Engineer: The target is a nuclear transport factor 2 family protein from unclassified Roseateles, possibly one domain of it: MLSNIGSVAVVKRYLDRLEASDVEGIVALFTEDAQVVSPFLGHMSPRPFFEKVRDASGQSRIEVLDILLSAQGASRAMAYFVYHWQLRDGTEVRFDCVDVFDFNEQGRIQRMTIVYDTHPVRALVGYKYA

The starting design is a 64-residue minibinder: MSKEQKEILERIEKTIKEAAEKGILSGFQVDAYSALFIQAPLFSADELEELHKRIKDHIKELEQ

Computed backbone of the complex, before any changes:
Amino acid sequence: MLSNIGSVAVVKRYLDRLEASDVEGIVALFTEDAQVVSPFLGHMSPRPFFEKVRDASGQSRIEVLDILLSAQGASRAMAYFVYHWQLRDGTEVRFDCVDVFDFNEQGRIQRMTIVYDTHPVRALVGYKYA
Amino acid sequence: MSKEQKEILERIEKTIKEAAEKGILSGFQVDAYSALFIQAPLFSADELEELHKRIKDHIKELEQ
Repeated sequence: MLSNIGSVAVVKRYLDRLEASDVEGIVALFTEDAQVVSPFLGHMSPRPFFEKVRDASGQSRIEVLDILLSAQGASRAMAYFVYHWQLRDGTEVRFDCVDVFDFNEQGRIQRMTIVYDTHPVRALVGYKYA
Repeated sequence: MSKEQKEILERIEKTIKEAAEKGILSGFQVDAYSALFIQAPLFSADELEELHKRIKDHIKELEQ
């Protein structure tokens, strides 16, 4: 059974490895059948997802705001952070993100759901519509 | 992003914007597409073209 301390440690390890573009280290945190769920890429296995992230990225920085646990006692944690994403061409994209982690009984991530705050980017697509 | 990716994304943005201006997309639907502009660098040019087609199909469904 994964403890609250164990869940926080896994989330911290994930965020450190994401910042380092350590695809192998990230994938090792996930189960073999795990899924990353995101708005436009849908359900993907972790390896191809994080290879896309590595391939698109220059040097990124993760600003952790908080790590949150399940009030229900579920095997679930959440990372709330600002992703300072530098693209390969040096362009910086900054967004607030929540990753929701569902763990198996061995403490490996079996599902990660990505939630973005899209409000700041609304101006890019047609901000004059309410 | 490559030049090709950027050009396709601009066409997607134009498609969404035009549909919103015509009242086909609500403000909530435009907001749902906003996450694409965060994820776009993760899509290949071929994947962006496929996504553009799906967006156009969705808009066409809403017109009915």

Where do they meet?

Analyst: None of these binders has been made or tested, so all structures and binding effects are predictions. The binder's second helix lies across a largely hydrophobic site. Its Ala35 to Phe43 stretch meets target Phe40, Leu41, Trp85, Phe95 and Tyr116, among others. Helix 1 reaches target Val125 and Tyr129, and helix 3 touches target Phe40 and Lys52.

Engineer: What happens with A20W in helix 1 and S34V in helix 2?

Analyst: The pair is expected to reduce affinity. Binder Ala20 originally rests against target Tyr129, and Ser34 against target Thr118. Larger side chains may crowd these spots, but the variant cannot be placed reliably. The starting design stays.

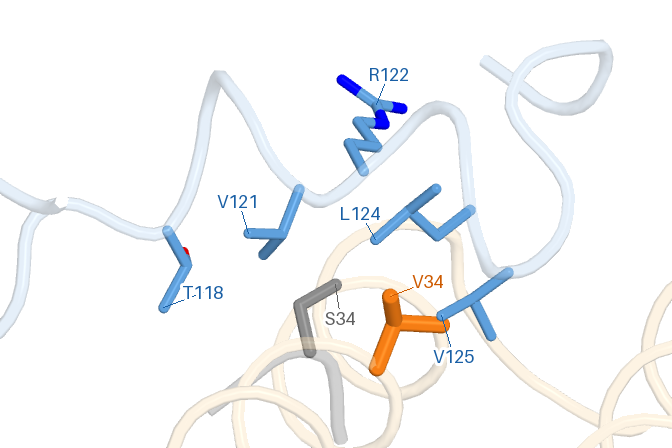
S34V is overlaid on the earlier pose, with the old side chain gray, the new one orange, and target residues including Thr118 and Arg122 blue. These views use one predicted model apiece and draw its polar contacts as dashes; only those that persist from model to model count as bonds in the text.

Engineer: How about Y33E and A35L in helix 2, with F43L in the following loop?

Analyst: Affinity is expected to fall, so these are dropped. All three original residues touch target Phe40, with Ala35 also meeting target Pro39 and Phe43 target Leu41. The new pose is uncertain, though removing two aromatic rings could loosen the packing around Phe40.

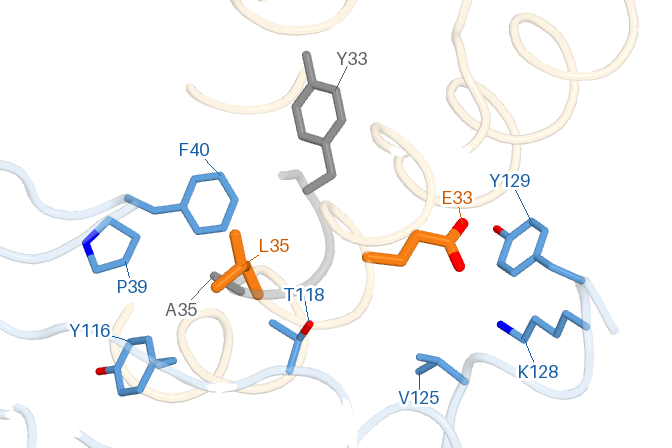
A35L and Y33E are shown with target Pro39, Phe40 and Tyr116.

Engineer: And I16L in helix 1 with F37W in helix 2?

Analyst: This variant is expected to enhance affinity and becomes the best design so far. Both old residues lean on target Val125. Leu16 has no consistent partner, while Trp37 meets target Val121. The broader indole may suit this hydrophobic patch, although neither mutation is isolated. The gain comes despite binder Asp31 losing its salt bridge to target Arg122.

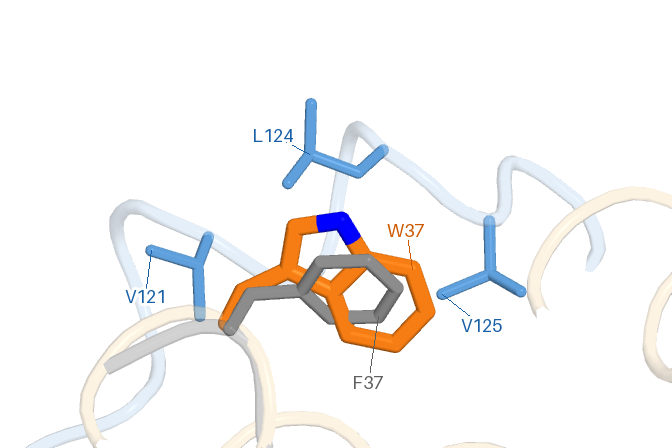
F37W appears beside target Val121, Leu124 and Val125.

Engineer: On that background, what do D31N and L36M do in helix 2?

Analyst: They are expected to reduce affinity sharply and are not kept. Beforehand, binder Asp31 lies against target Arg122, and Leu36 against target Phe40. Both substitutions are chemically modest, and without a dependable pose, the contacts cannot explain so large a loss.

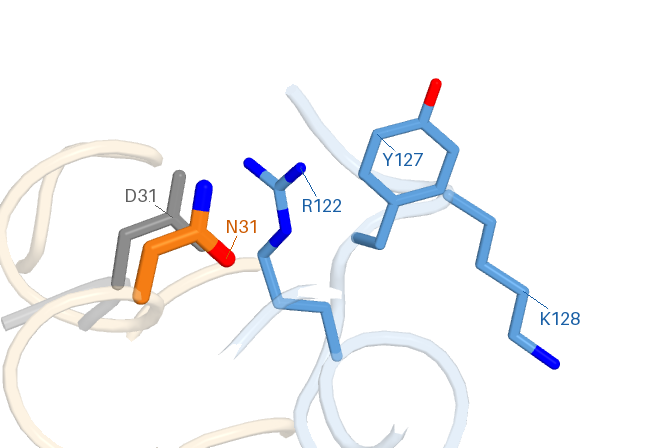
D31N is drawn with target Arg122, Tyr127 and Lys128.

Engineer: What about A35G and L36M, plus L51W in helix 3?

Analyst: Together they are expected to enhance affinity, and all three carry forward. Binder Gly35 trades packing against target Pro39 and Phe40 for a backbone hydrogen bond to target Tyr116, perhaps because glycine allows a closer approach. Met36 and Trp51 preserve contact with target Phe40, and Trp51 adds a hydrogen bond to its backbone, which leucine's side chain cannot make. Some contacts vanish, including binder Gln39's hydrogen bond to Tyr116.

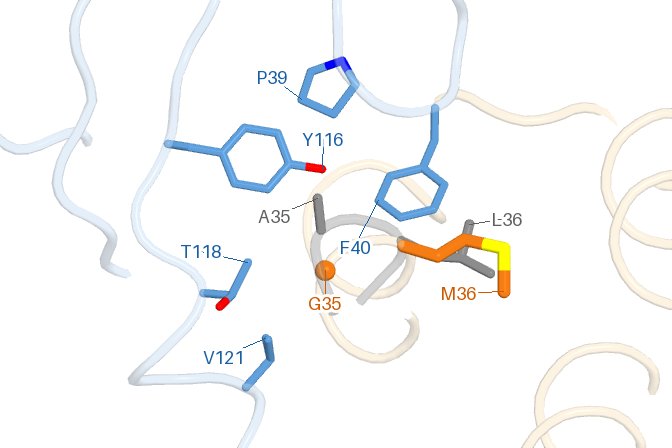
A35G and L36M are shown near target Pro39, Phe40 and Tyr116.

Engineer: Suppose helix 2 takes D31G and I38Y, and the loop F43S.

Analyst: A large drop in affinity is expected, so the set is discarded. Binder Ile38 fits among target Phe95, Tyr116 and Val121, Phe43 covers target Phe40 and Leu41, and Asp31 touches target Arg122. No clear arrangement emerges afterward. Tyrosine may be too bulky, serine too small and polar, and glycine may loosen the helix.

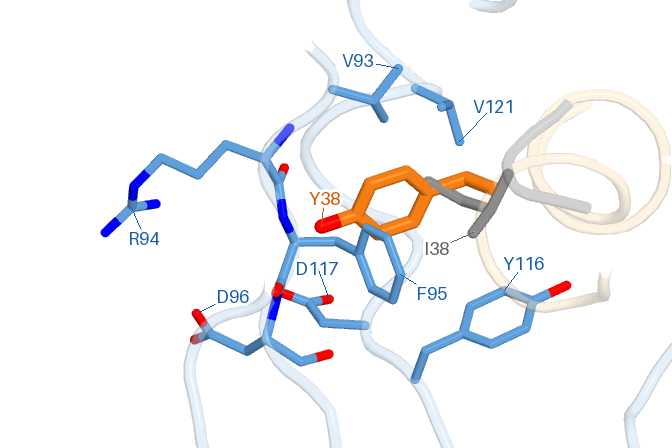
I38Y is superimposed on the earlier pose beside target Phe95, Tyr116 and Val121.

Engineer: How do E13W in helix 1 and Q39A in helix 2 fare?

Analyst: They are expected to reduce affinity greatly, and neither stays. Binder position 13 exchanges a salt bridge with target Lys128 for packing against Val125 and Tyr127. Binder Gln39 hydrogen-bonds to target Ser38 and the backbone of Phe40 and Leu41, whereas Ala39 merely touches Phe40. Losing that polar network plausibly outweighs the added aromatic surface.

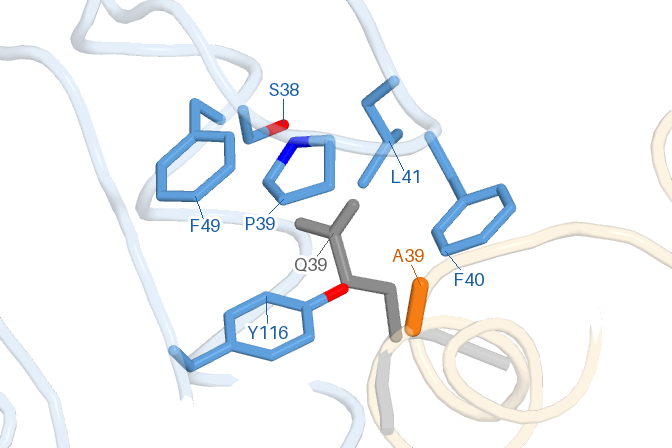
Q39A appears with target Ser38, Phe40, Leu41 and Tyr116.

Engineer: And E13D, with Q39P and L42Y in helix 2?

Analyst: Expected affinity is much lower, and the variant is set aside. It alters the same salt bridge and polar network, plus binder Leu42, which nestles among target Leu41, Phe49, Lys52, Val53 and Trp85. The new contacts are unresolved, but proline could distort the helix and tyrosine overfill that pocket.

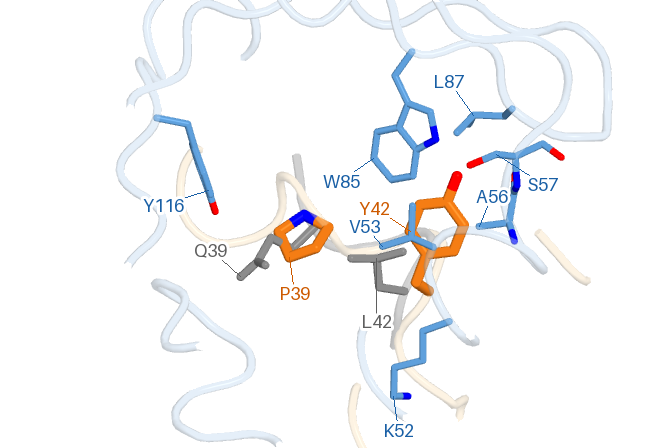
L42Y and Q39P are laid onto the earlier pose near target Lys52, Val53, Trp85 and Tyr116.

Engineer: What follows from I38L in helix 2 and E47L in helix 3?

Analyst: These are expected to reduce affinity substantially, so both are dropped. Leucine cannot reproduce binder Glu47's salt bridge to target Lys52, and at position 38 its different branching may fit less well against target Phe95 and Tyr116. With no trustworthy pose, either could be responsible.

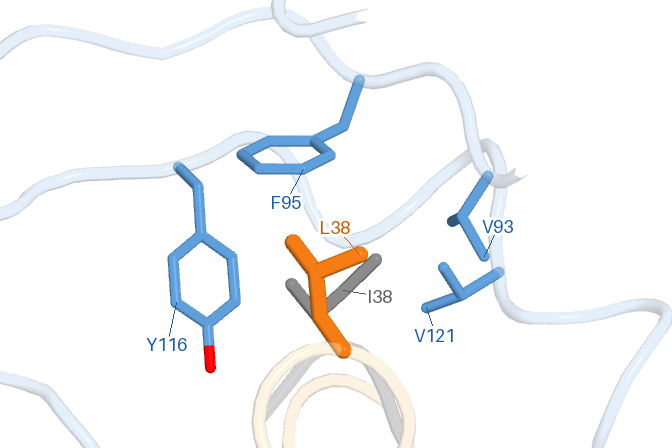
I38L is shown among target Val93, Phe95, Tyr116 and Val121.

Engineer: Consider K6R and L16G in helix 1, with M36T in helix 2.

Analyst: Affinity is expected to fall steeply, leaving the best design so far unchanged. Binder Lys6 pairs with target Asp89, Met36 contacts target Phe40, and Leu16 has no stable partner on the target. The variant's placement is unclear. Glycine and threonine both favor helices less, so the fold itself might suffer.

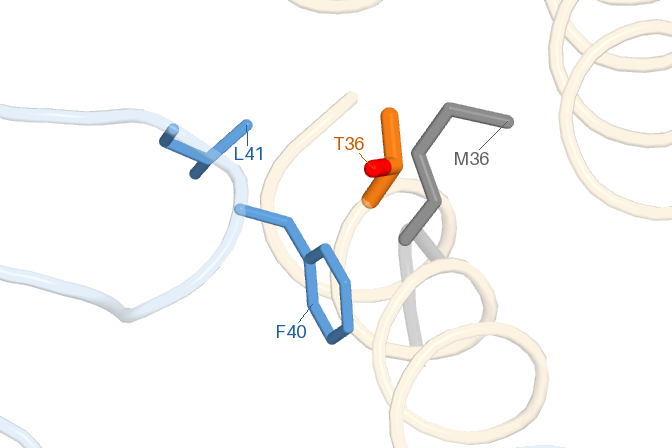
M36T is drawn beside target Phe40 and Leu41.

Engineer: What about E13K in helix 1 and F43M in the loop?

Analyst: This pair is expected to enhance affinity greatly, giving a new best design so far. Binder Lys13 gives up the salt bridge to target Lys128, but hydrogen-bonds to the backbone of target Leu124 and lies along Leu124 and Val125. Its long carbon chain and terminal amine seem suited to that surface. Met43 maintains contact with target Phe40 and Leu41. Elsewhere, binder Asp31 regains its salt bridge to target Arg122, and Trp37 reaches target Leu124.

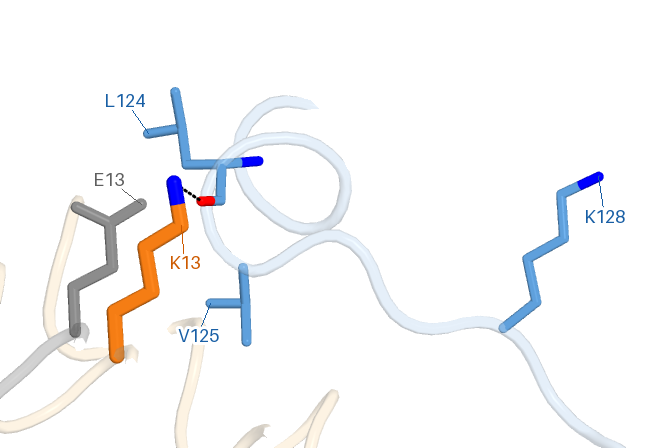
E13K appears with target Leu124, Val125 and Lys128.

Engineer: From there, what do L16F in helix 1 and D31S in helix 2 do?

Analyst: They are expected to reduce affinity markedly and are not retained. Binder Phe16 touches target Val125, as Leu16 does by now. Ser31 hydrogen-bonds to target Arg122, but lacks aspartate's packing and salt bridge there, and its hydrogen bond to target Tyr129. Serine may be too short, though the bulkier Phe16 could also matter.

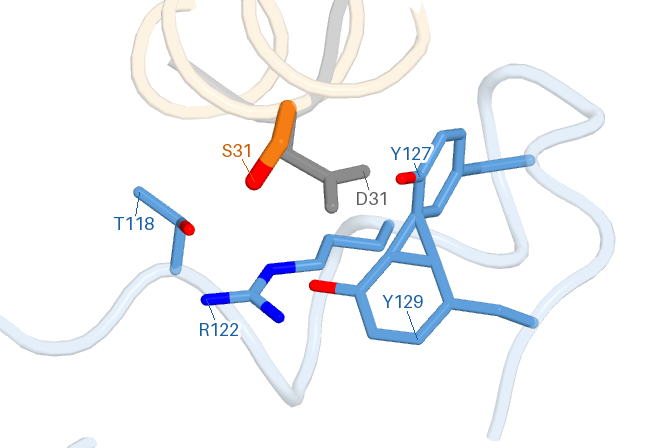
D31S is shown near target Arg122, Tyr127 and Tyr129.

Engineer: And K17R in helix 1, with A32V and Q39E in helix 2?

Analyst: Lower affinity is expected, so none is adopted. Binder Arg17 hydrogen-bonds to the backbone of target Val125, a residue lysine only grazes, and position 32 still just brushes target Phe40. Glu39 keeps glutamine's contacts and adds hydrogen bonds to target Tyr116 and the Leu41 backbone. These contacts do not explain the loss; partly burying a charge might.

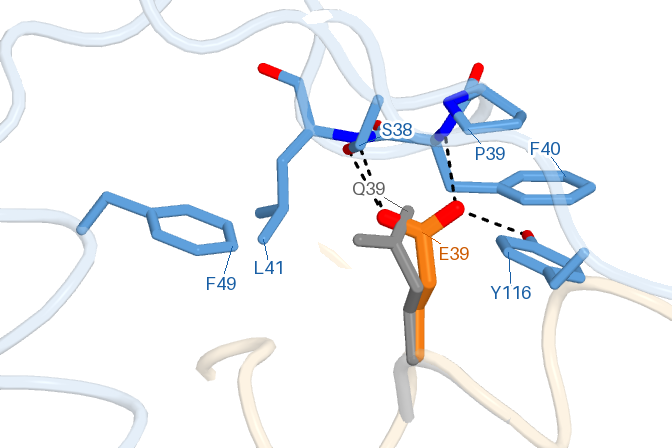
Q39E is drawn with target Ser38, Phe40, Leu41 and Tyr116.

Engineer: How about G27L and S34E in helix 2, with W51A in helix 3?

Analyst: The combination is expected to reduce affinity severely and is left behind. Binder Gly27 skims target Tyr127 and Tyr129, while Ser34 sits against target Arg122 and Val125, so larger residues may not fit. Alanine also cannot supply Trp51's packing and hydrogen bond at target Phe40. The resulting geometry is too uncertain to say more.

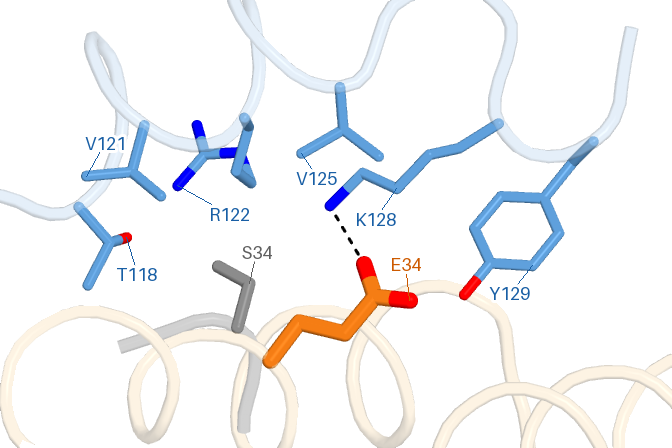
S34E appears beside target Thr118, Arg122 and Val125.

Engineer: What if helix 2 takes G27V and G35L?

Analyst: A major loss of affinity is expected, so both glycines stay. Binder Val27 gains contact with target Tyr127, and Leu35 with target Pro39, Phe40, Tyr116 and Thr118. However, Gly35's backbone hydrogen bond to Tyr116 disappears, as does binder Gln39's packing against Phe40. The added bulk may wedge the helix away from its preferred seat.

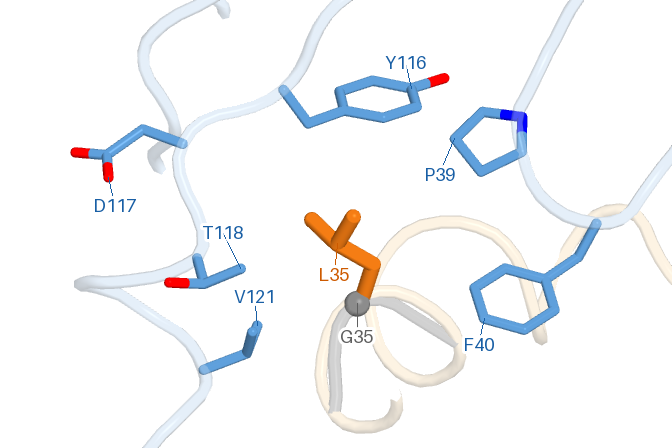
G35L is shown with target Pro39, Phe40, Tyr116 and Thr118.

Engineer: And K17I, D31N and E47D, one in each helix?

Analyst: These are expected to enhance affinity and are carried forward. Binder Ile17 packs against target Val125, a hydrophobic match where lysine hardly makes contact. Asn31 still rests on target Arg122, without the salt bridge or the hydrogen bond to target Tyr129. The shorter Asp47 loses the salt bridge to target Lys52. The new packing may compensate, although no mutation can be credited alone.

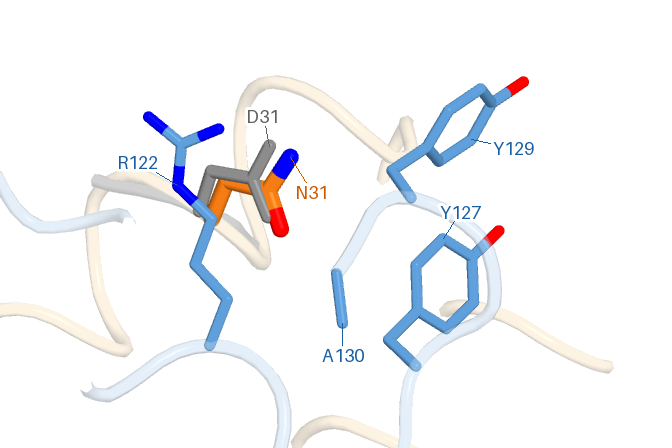
D31N is drawn near target Arg122, Tyr127 and Tyr129.

Engineer: What do Q39M and L42I do in helix 2?

Analyst: They are expected to reduce affinity, so neither is kept. Binder Met39 packs broadly but loses glutamine's hydrogen bonds to target Ser38, Phe40 and Leu41. Ile42 touches the same pocket residues as leucine, yet lacks its backbone hydrogen bond to target Lys52. Packing apparently does not replace these polar links.

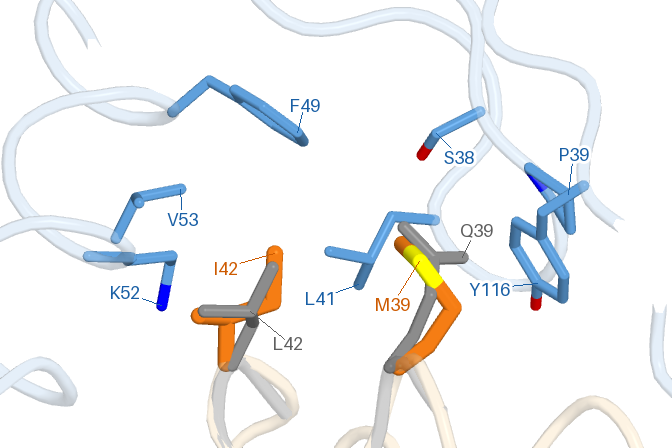
L42I and Q39M appear with target Ser38, Leu41, Phe49 and Lys52.

Engineer: Which design is best overall?

Analyst: It carries E13K, I16L, K17I, D31N, A35G, L36M, F37W, F43M, E47D and L51W. Its interface is confidently modelled, and its expected affinity is far above the starting design's.

Its sequence is: MSKEQKEILERIKKTLIEAAEKGILSGFQVNAYSGMWIQAPLMSADDLEEWHKRIKDHIKELEQ

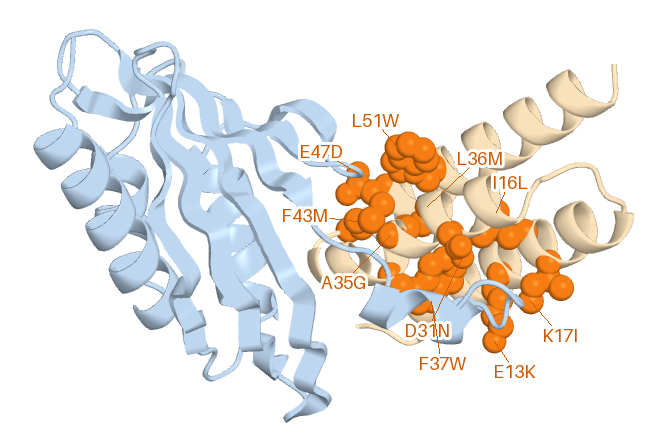
The whole complex shows the target in pale blue and the binder in pale orange, with side chains that differ from the start as orange spheres.

Engineer: What does this target want from a binder?

Analyst: The predictions favor a hydrophobic helix anchored by well-placed hydrogen bonds. Binder Ile38, Pro41 and Leu42 supply nonpolar side chains for the surface formed by target Phe95, Trp85 and Phe49. A neutral amide at binder position 39 bonds to target Ser38 and the neighboring backbone, and glycine at 35 bonds to target Tyr116. Binder Met36, Met43 and Trp51 surround target Phe40, while Trp37, Ile17 and the long chain of Lys13 cover the patch around target Val125.

Salt bridges at binder positions 13, 31 and 47 appear dispensable in some combinations, and context matters: D31N and L36M each occur in both a predicted gain and a predicted loss. Since every variant combines mutations, single-position rules remain inferences. With that caution, the predictions disfavor bulk at binder positions 27, 34 and 35, small residues at 43 and 51, and replacement of Ile38, Gln39 or Leu42, even by close chemical relatives.